Designing a minibinder against FliW

The target is the flagellar assembly factor FliW from Natranaerobiales.

Target sequence: MKITSPHFGEIEVNEDKIITFPTGLIGFSDCKRYLLLEGEQGTPFWYLQSVEQEDLFFVMIDPTNFFEDYQIEPSSQDLAAIDLKESENAVILTLVTVPEQDIKSATVNLKGPVIINPDRRLGKQIVLHPSDYTTKHPLFNDQGTKARGAV

Starting binder: SSKMQKLVEELDKEAKKYINEPQEEAFEKVKNSEAFRRLAEFLEKRKIDPEIILRFILPILDIQKKANQ

Folding the sequences together gives this model.
């Protein structure tokens, strides 16, 4: 099976590479099967490419490369949903939005991270409650690497 | 935050000059620009690697270019 990614062009889809999101992503619950694609040269970029809707993909970052104080503890229920017992085995990524094609105004959803079990190829977007993290945290601000509200 | 955003905007404008080049070639050219130097000076005291910012901008520009085709 082949898909055409806007970023990567034509990709051959192998079943052993598909990550299943049993509940999808928020706002995209009908799309459940994705490829997780690493950005070039070990940058913090990752892409989540739907194999069910070829024009649907998400840009994500490894938040620890931008926010040194970002730490989350997924609930036991969220970990169980991706067949994990311990949070340290999860891959944690955060969704990036570039509003109105304005890169300087990019935001990152620190409240709704994506957690992935790479061994079982299961993923879930979780919502942190209660949390001081926000869904539209500015990626570029004068406070630098703070994940919590600006002072 | 307007200062950081202004520097990122200047870097984005510089990167757009090379939107039709391979990303690694564009990266090297933008890294040698005044826009990058100004951003690097601003980020020096904040211990943020300015190359990561450029590594964020270039793929986003490529995505936006393909979305507009």
């Amino acid at each position: 099976m082949k898909i055409t990614s806007p970023h990567f062009g034509e990709i051959e889809v192998n079943e052993d590479k598909i990550i299943t999101f049993p509940t999808g992503l928020i706002g995209f619950s009908d799309c459940k099967r994705y490829l997780l694609l690493e950005g070039e040269q070990g940058t913090p970029f990752w892409y989540l490419q739907s194999v069910e809707q070829e024009d649907l993909f998400f840009v994500m970052i490894d938040p620890t490369n931008f926010f040194e104080d970002y730490q989350i503890e997924p609930s036991s229920q969220d970990l169980a949903a991706i067949d994990l017992k311990e949070s340290e085995n999860a891959v944690i990524l955060t969704l990036v939005t570039v509003p109105e094609q304005d890169i300087k105004s990019a935001t990152v959803n620190l409240k709704g991270p994506v957690i992935i079990n790479p061994d079982r190829r299961l993923g879930k977007q979780i919502v942190l409650h209660p949390s001081d993290y926000t869904t539209k945290h500015p990626l570029f601000n004068d406070q630098g690497t703070k994940a919590r509200g600006a002072v | 935050s307007s200062k950081m955003q202004k520097l990122v905007e200047e870097l984005d404008k510089e990167a757009k000059k090379y939107i039709n080049e391979p990303q690694e070639e564009a990266f090297e050219k933008v890294k040698n620009s005044e826009a990058f130097r100004r951003l690097a000076e601003f980020l020096e005291k904040r211990k943020i690697d300015p190359e990561i910012i450029l590594r964020f901008i270039l793929p986003i520009l490529d995505i936006q270019k393909k979305a507009n085709q």

Every structure and outcome here is computed, and none rests on a binding measurement.

Problem: What happens when the starting binder takes M4->E/D12->E in its first helix and I57->V in its fourth?

Solution: Predicted binding hardly changes, so the start remains the working design, the best so far. Binder M4 lies against target F140 and N141 and makes a backbone hydrogen bond to D142, whereas E4 keeps only F140. Binder E12 and V57 still touch target I103, though E12 sits near the like charge of D102. The interface seems to tolerate these losses.

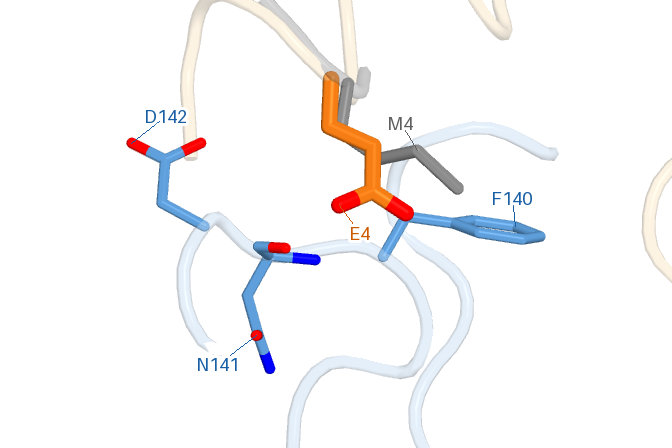
M4->E beside target F140, N141 and D142, with the old side chain gray, the new one orange and target residues blue. Each close-up shows one of several predicted models, with close polar atoms joined by dashes; the text counts only contacts that most of the models share.

Problem: How does the binder fare with Q23->M in the second helix and F56->Q in the fourth?

Solution: The modelled interface deteriorates sharply, and no reliable complex emerges. Binder Q23 has no lasting contact to lose, but F56 nestles among target F45, V96, I103, A106, L139 and F140. A polar glutamine probably suits this hydrophobic pocket poorly, although this variant alone cannot separate the swaps.

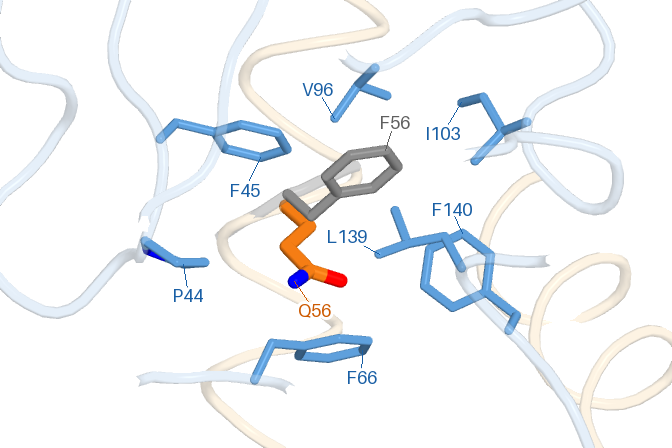
F56->Q among target residues including F45, V96, I103, L139 and F140.

Problem: What follows from E9->K/I48->V, a charge reversal in the first helix and a shorter side chain in a loop?

Solution: Predicted affinity holds about level, and neither swap is kept. Binder E9 forms a salt bridge with target K104; K9 loses it but still rests against that lysine. Binder V48 only grazes target T145, which I48 contacts more fully. Neither the ion pair nor the loop contact appears essential.

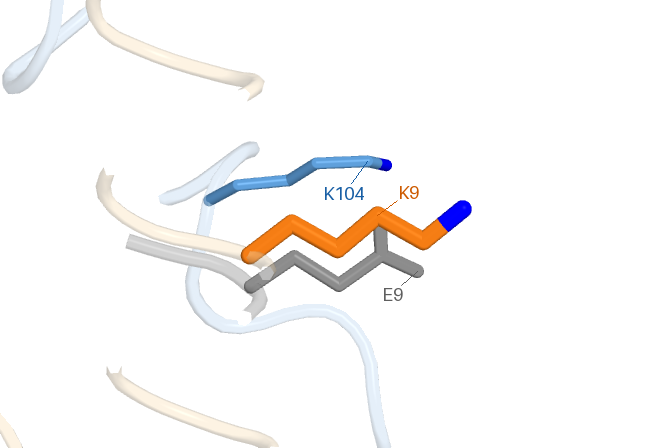
E9->K next to target K104.

Problem: Is E21->L in a loop, with Q64->E in the fourth helix, expected to help or hurt?

Solution: The pair is expected to hurt and is dropped. Binder position 21 makes no regular target contact either way, and E64 touches target Q101 just as Q64 does. Binder S1 loses target N141, but the contacts explain little. One possibility is that a charge is unwelcome near the target's nonpolar V98 and I103.

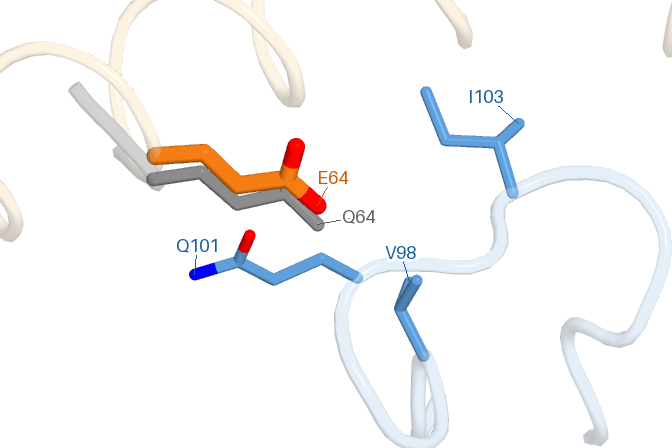
Q64->E near target V98, Q101 and I103.

Problem: What does F56->H/D62->F/I63->M, all in the fourth helix, do to the complex?

Solution: Predicted binding is far weaker, with no dependable placement of the binder. In the working design, D62 only brushes target H7, I63 lies against target H7 and F57, and F56 fills the hydrophobic pocket. Histidine keeps a ring but is smaller and more polar, making it a plausible culprit, though the other swaps may contribute.

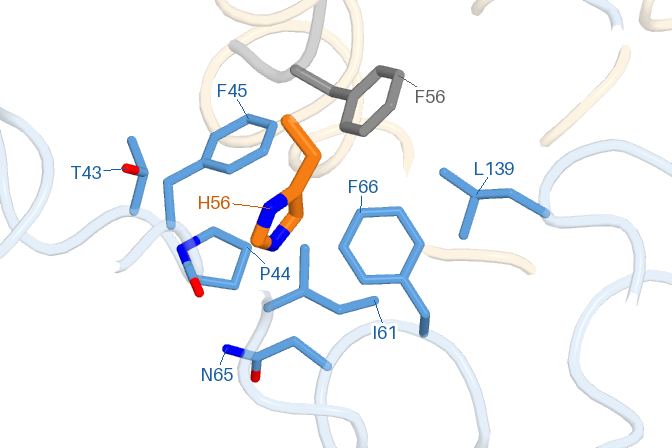
F56->H, overlaid on the earlier design's pose, near target P44, F45, F66 and L139.

Problem: How does the design respond to Q5->E/D12->P/Q64->E, which alters the first and fourth helices?

Solution: Predicted affinity falls steeply, and the binder's position becomes uncertain. The original Q5, D12 and Q64 touch target K104, I103 and Q101, respectively. Proline cannot donate a backbone hydrogen bond and may disrupt the first helix. Q64->E has also appeared in a weaker variant already, so the blame may be shared.

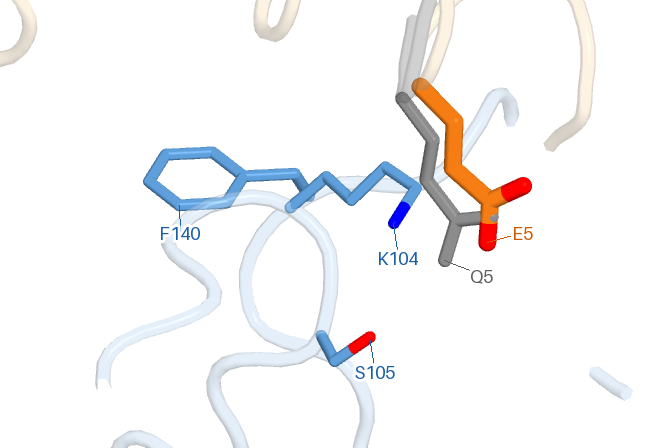
Q5->E beside target K104, S105 and F140.

Problem: What does Q23->M do on its own in the second helix?

Solution: The modelled interface is about as good as before, and the working design stands. Binder M23 reaches target E40 and P59 gains T43, while contacts with target N141 and P44 and a hydrogen bond to H7 disappear. Since this swap is tolerated alone, the earlier collapse of Q23->M/F56->Q points to F56->Q.

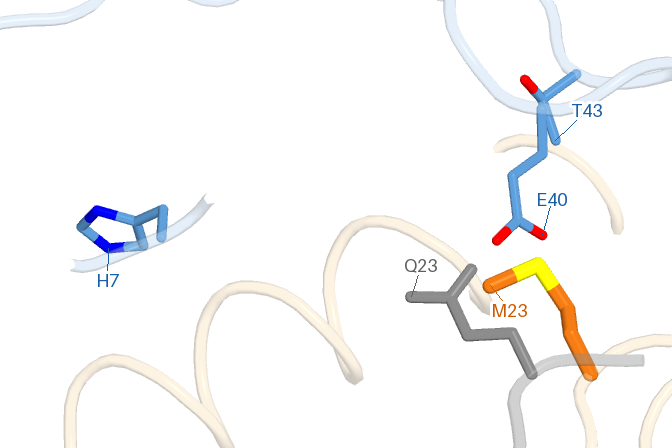
Q23->M with target H7, E40 and T43.

Problem: What comes of S1->M at the binder's N-terminus together with I48->V in a loop?

Solution: Predicted binding stays much the same, so neither is adopted. Binder position 1 trades target N141 for K104, V48 again scarcely reaches T145, and binder D12 loses target I103. These contacts seem peripheral enough to shift at little cost.

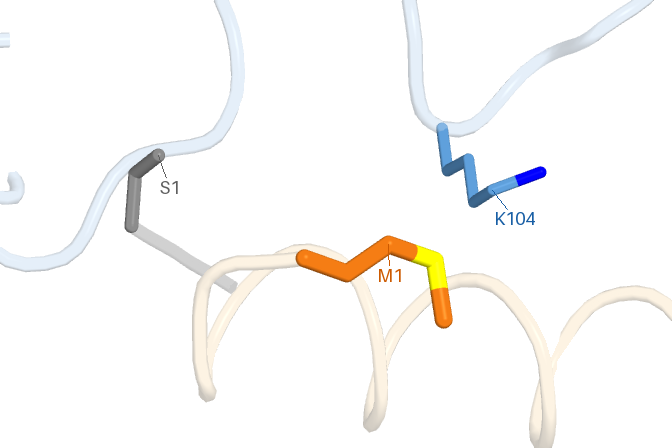
S1->M near target K104, with the old binder overlaid on the new pose.

Problem: How do V8->A in the first helix and L61->V/Q64->L in the fourth affect the design?

Solution: The modelled interface deteriorates badly, leaving no trustworthy arrangement. Binder V8 normally meets target K104 and F140, L61 meets I103, and Q64 meets Q101. Shrinking both V8 and L61 may remove too much nonpolar support, and valine favors helices less than leucine. The effect of L64 cannot be separated from theirs.

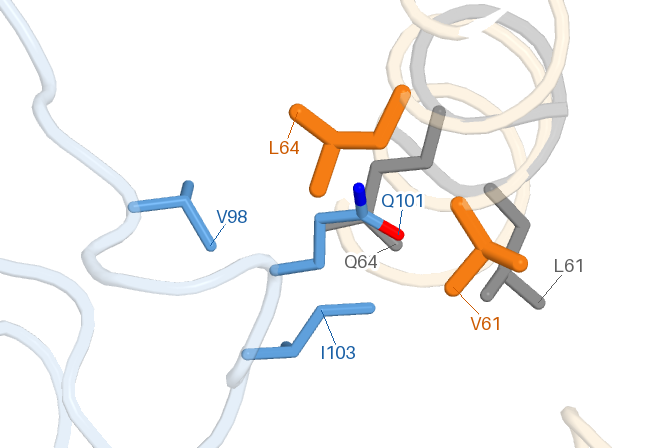
Q64->L/L61->V beside target V98, Q101 and I103.

Problem: Does the shape of a side chain matter in I52->L, a swap between isomers in the fourth helix?

Solution: Predicted affinity rises, and this variant becomes the working design. Binder L52 keeps the contact I52 has with target P44 and adds F66, in a target helix, while binder P59 gains target T43. Leucine branches farther from the backbone, which may suit both this surface and the binder's own helix.

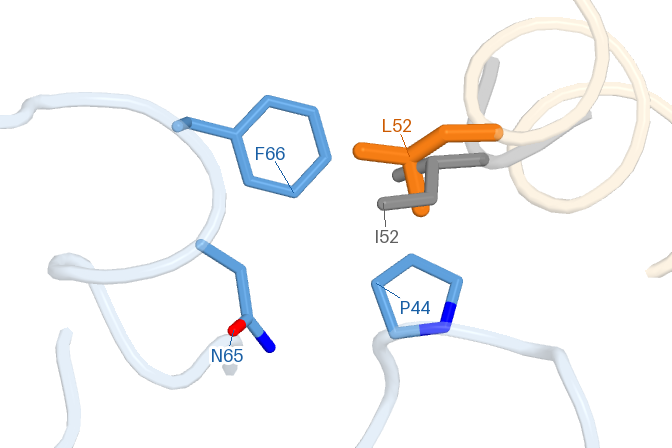
I52->L beside target P44, N65 and F66.

Problem: With L52 in place, what is the effect of P59->M/Q64->F in the fourth helix?

Solution: The modelled interface improves, and both swaps are carried forward. Binder P59 touches target T43 and F45, whereas M59 spans the strand residues F45 and Y47. Binder F64 settles against target V98 and Q101, which Q64 only skims in the preceding design. Binder L52 meanwhile exchanges target F66 for T43. Added nonpolar coverage and the removal of a helical proline could both help, so neither swap gets sole credit.

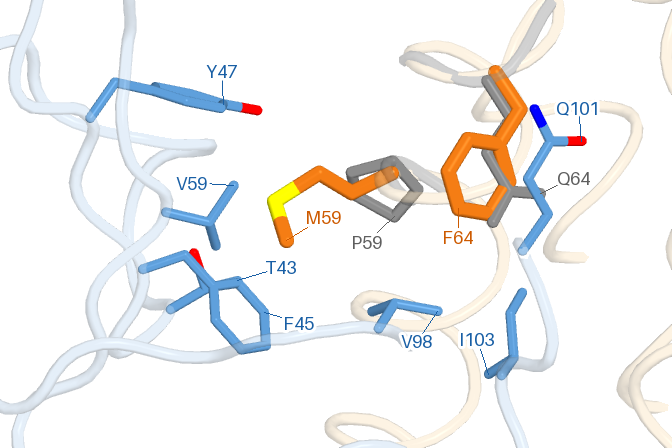
P59->M/Q64->F with target residues including F45, Y47, V98 and Q101.

Problem: What happens when the same helix next takes I53->V/I57->V/I60->M?

Solution: Predicted binding is stronger, and all three swaps join the working design. Each keeps its target partners: F140 for V53, I103 for V57, and V98 and I103 for M60. Binder F64 now also reaches target I103, while D12 loses it. Smaller valines and a flexible methionine may let the helix seat more snugly, but such similar contacts leave the cause open.

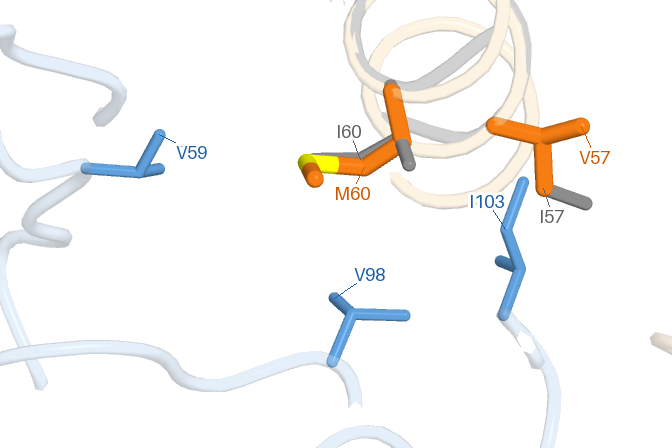
I60->M/I57->V near target V59, V98 and I103.

Problem: How does V8->L/K47->R/F56->N fare, with swaps in the first helix, a loop and the fourth helix?

Solution: It is expected to hurt greatly, and no credible binding pose is found. In the working design, V8 touches target K104 and F140, and K47 only grazes target E68 and T145. Asparagine is again a small polar replacement for F56 in its nonpolar pocket, the likeliest cause, though a bulkier L8 could also crowd the interface.

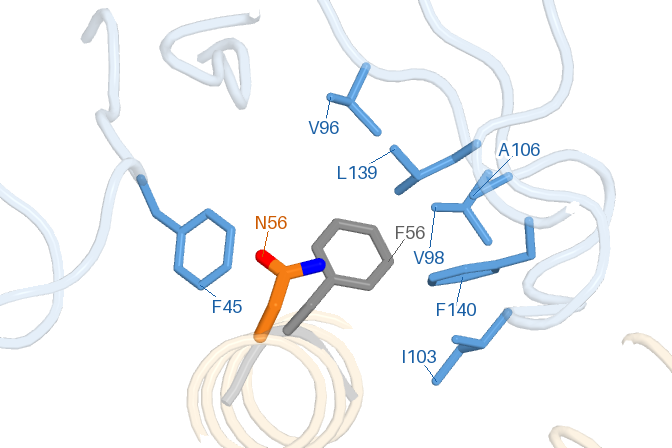
F56->N, overlaid on the earlier design's pose, among target F45, V96, I103, A106, L139 and F140.

Problem: What results from V57->I/F64->E, which restores one original residue and adds a charge to the fourth helix?

Solution: Predicted affinity falls, and the variant is set aside. Binder I57 touches target I103 just as V57 does. E64 keeps target Q101 but gives up the contacts F64 has with V98 and I103, and binder N68 loses its hydrogen bond to Q101. Uncovering that nonpolar patch probably outweighs a new contact between binder I63 and target Y47.

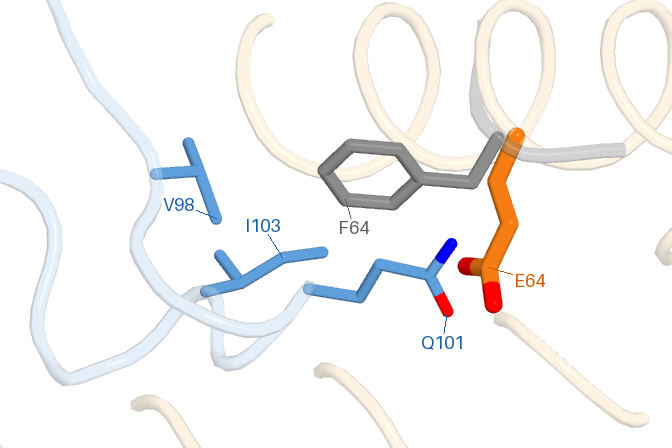
F64->E beside target V98, Q101 and I103.

Problem: What about F56->L/I63->V, which keeps both fourth-helix positions hydrophobic but makes them smaller?

Solution: Predicted binding is weaker, so the working design keeps F56 and I63. Binder V63 retains target H7 and F57, but L56 holds only F45, losing V96, I103, A106, L139 and F140. A complex still forms in the model, unlike in the variants with polar residues at 56. This suggests that the pocket needs bulk as well as hydrophobicity.

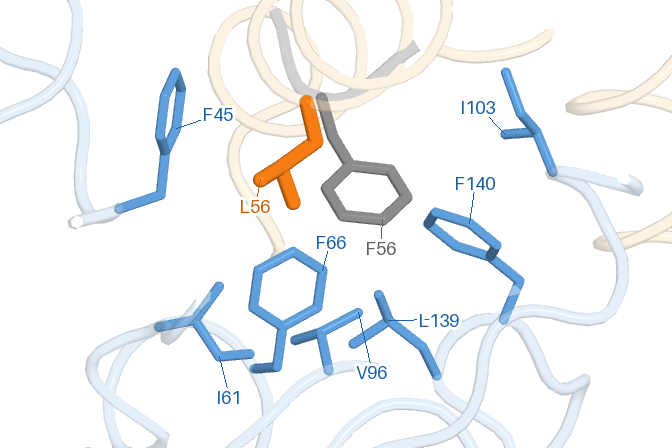
F56->L among target F45, V96, I103, L139 and F140.

Problem: How does the binder respond to K3->E near its N-terminus and F64->Q in the fourth helix?

Solution: The modelled interface deteriorates, and both swaps are discarded. Binder E3 preserves the backbone hydrogen bond K3 makes to target D142. Q64 gains a hydrogen bond to the backbone of target Q101 but loses V98 and I103, and binder N68 no longer bonds to Q101. The new polar contact seems a poor substitute for the ring, though the charge reversal at 3 may also cost something.

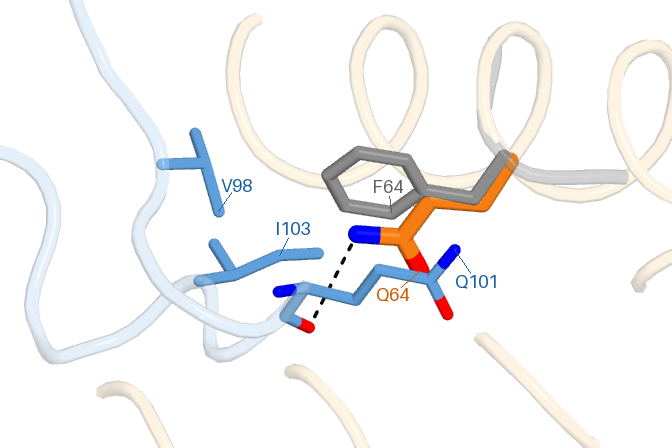
F64->Q with target V98, Q101 and I103.

Problem: What is the outcome of E21->D in a loop with L52->H in the fourth helix?

Solution: Predicted affinity is essentially unchanged, and L52 stays. Binder position 21 still has no lasting target partner. H52 keeps the contacts of L52 with target T43 and P44 and adds a hydrogen bond to the backbone of G42, while binder I48 loses target G144. This site apparently accepts a polar ring, perhaps because the target's backbone offers it a partner.

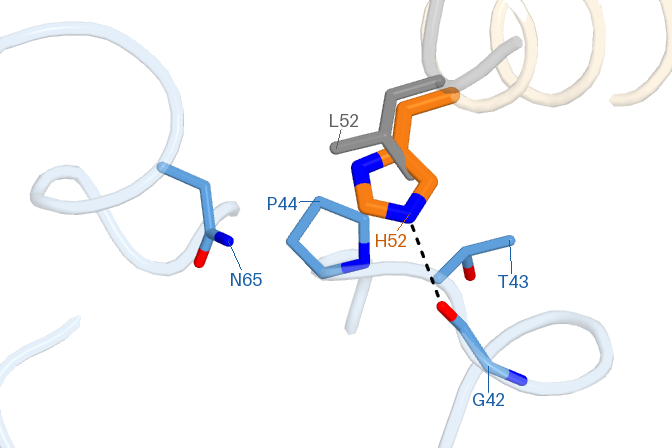
L52->H beside target G42, T43, P44 and N65.

The best design overall carries I52->L/I53->V/I57->V/P59->M/I60->M/Q64->F. Its predicted binding is far stronger than that of the start, and its interface is modelled with confidence.

Final binder: SSKMQKLVEELDKEAKKYINEPQEEAFEKVKNSEAFRRLAEFLEKRKIDPELVLRFVLMMLDIFKKANQ

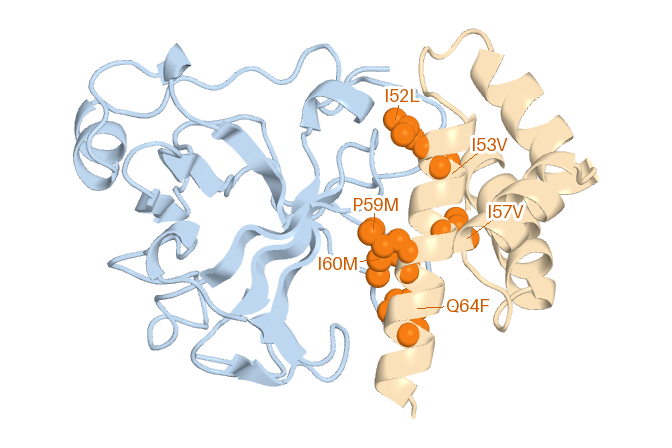
The whole final complex, with the target pale blue, the binder pale orange and side chains that differ from the start as orange spheres.

The predictions favor a binder that presents a nonpolar face along its fourth helix. At its center, F56 fills the pocket formed by target F45, V96, I103, A106, L139 and F140. Phenylalanine also suits binder position 64, covering target V98 and I103 beside Q101. Around these, the favored combination has M59 on target F45 and Y47, M60 on V98 and I103, V53 on F140, and V57 and L61 on I103, with I63 against target H7 and F57. Leucine suits position 52 beside target T43 and P44, and histidine appears acceptable there.

In the first helix, V8 against target K104 and F140 seems worth keeping, though it is never changed alone. Binder positions 1, 4, 9, 23 and 48 look more forgiving, and the salt bridge to target K104 appears optional. The predictions argue against smaller or polar residues at 56 and against glutamate or glutamine in place of F64. More tentatively, they disfavor proline within the contacting helices and shrinking V8 and L61 together.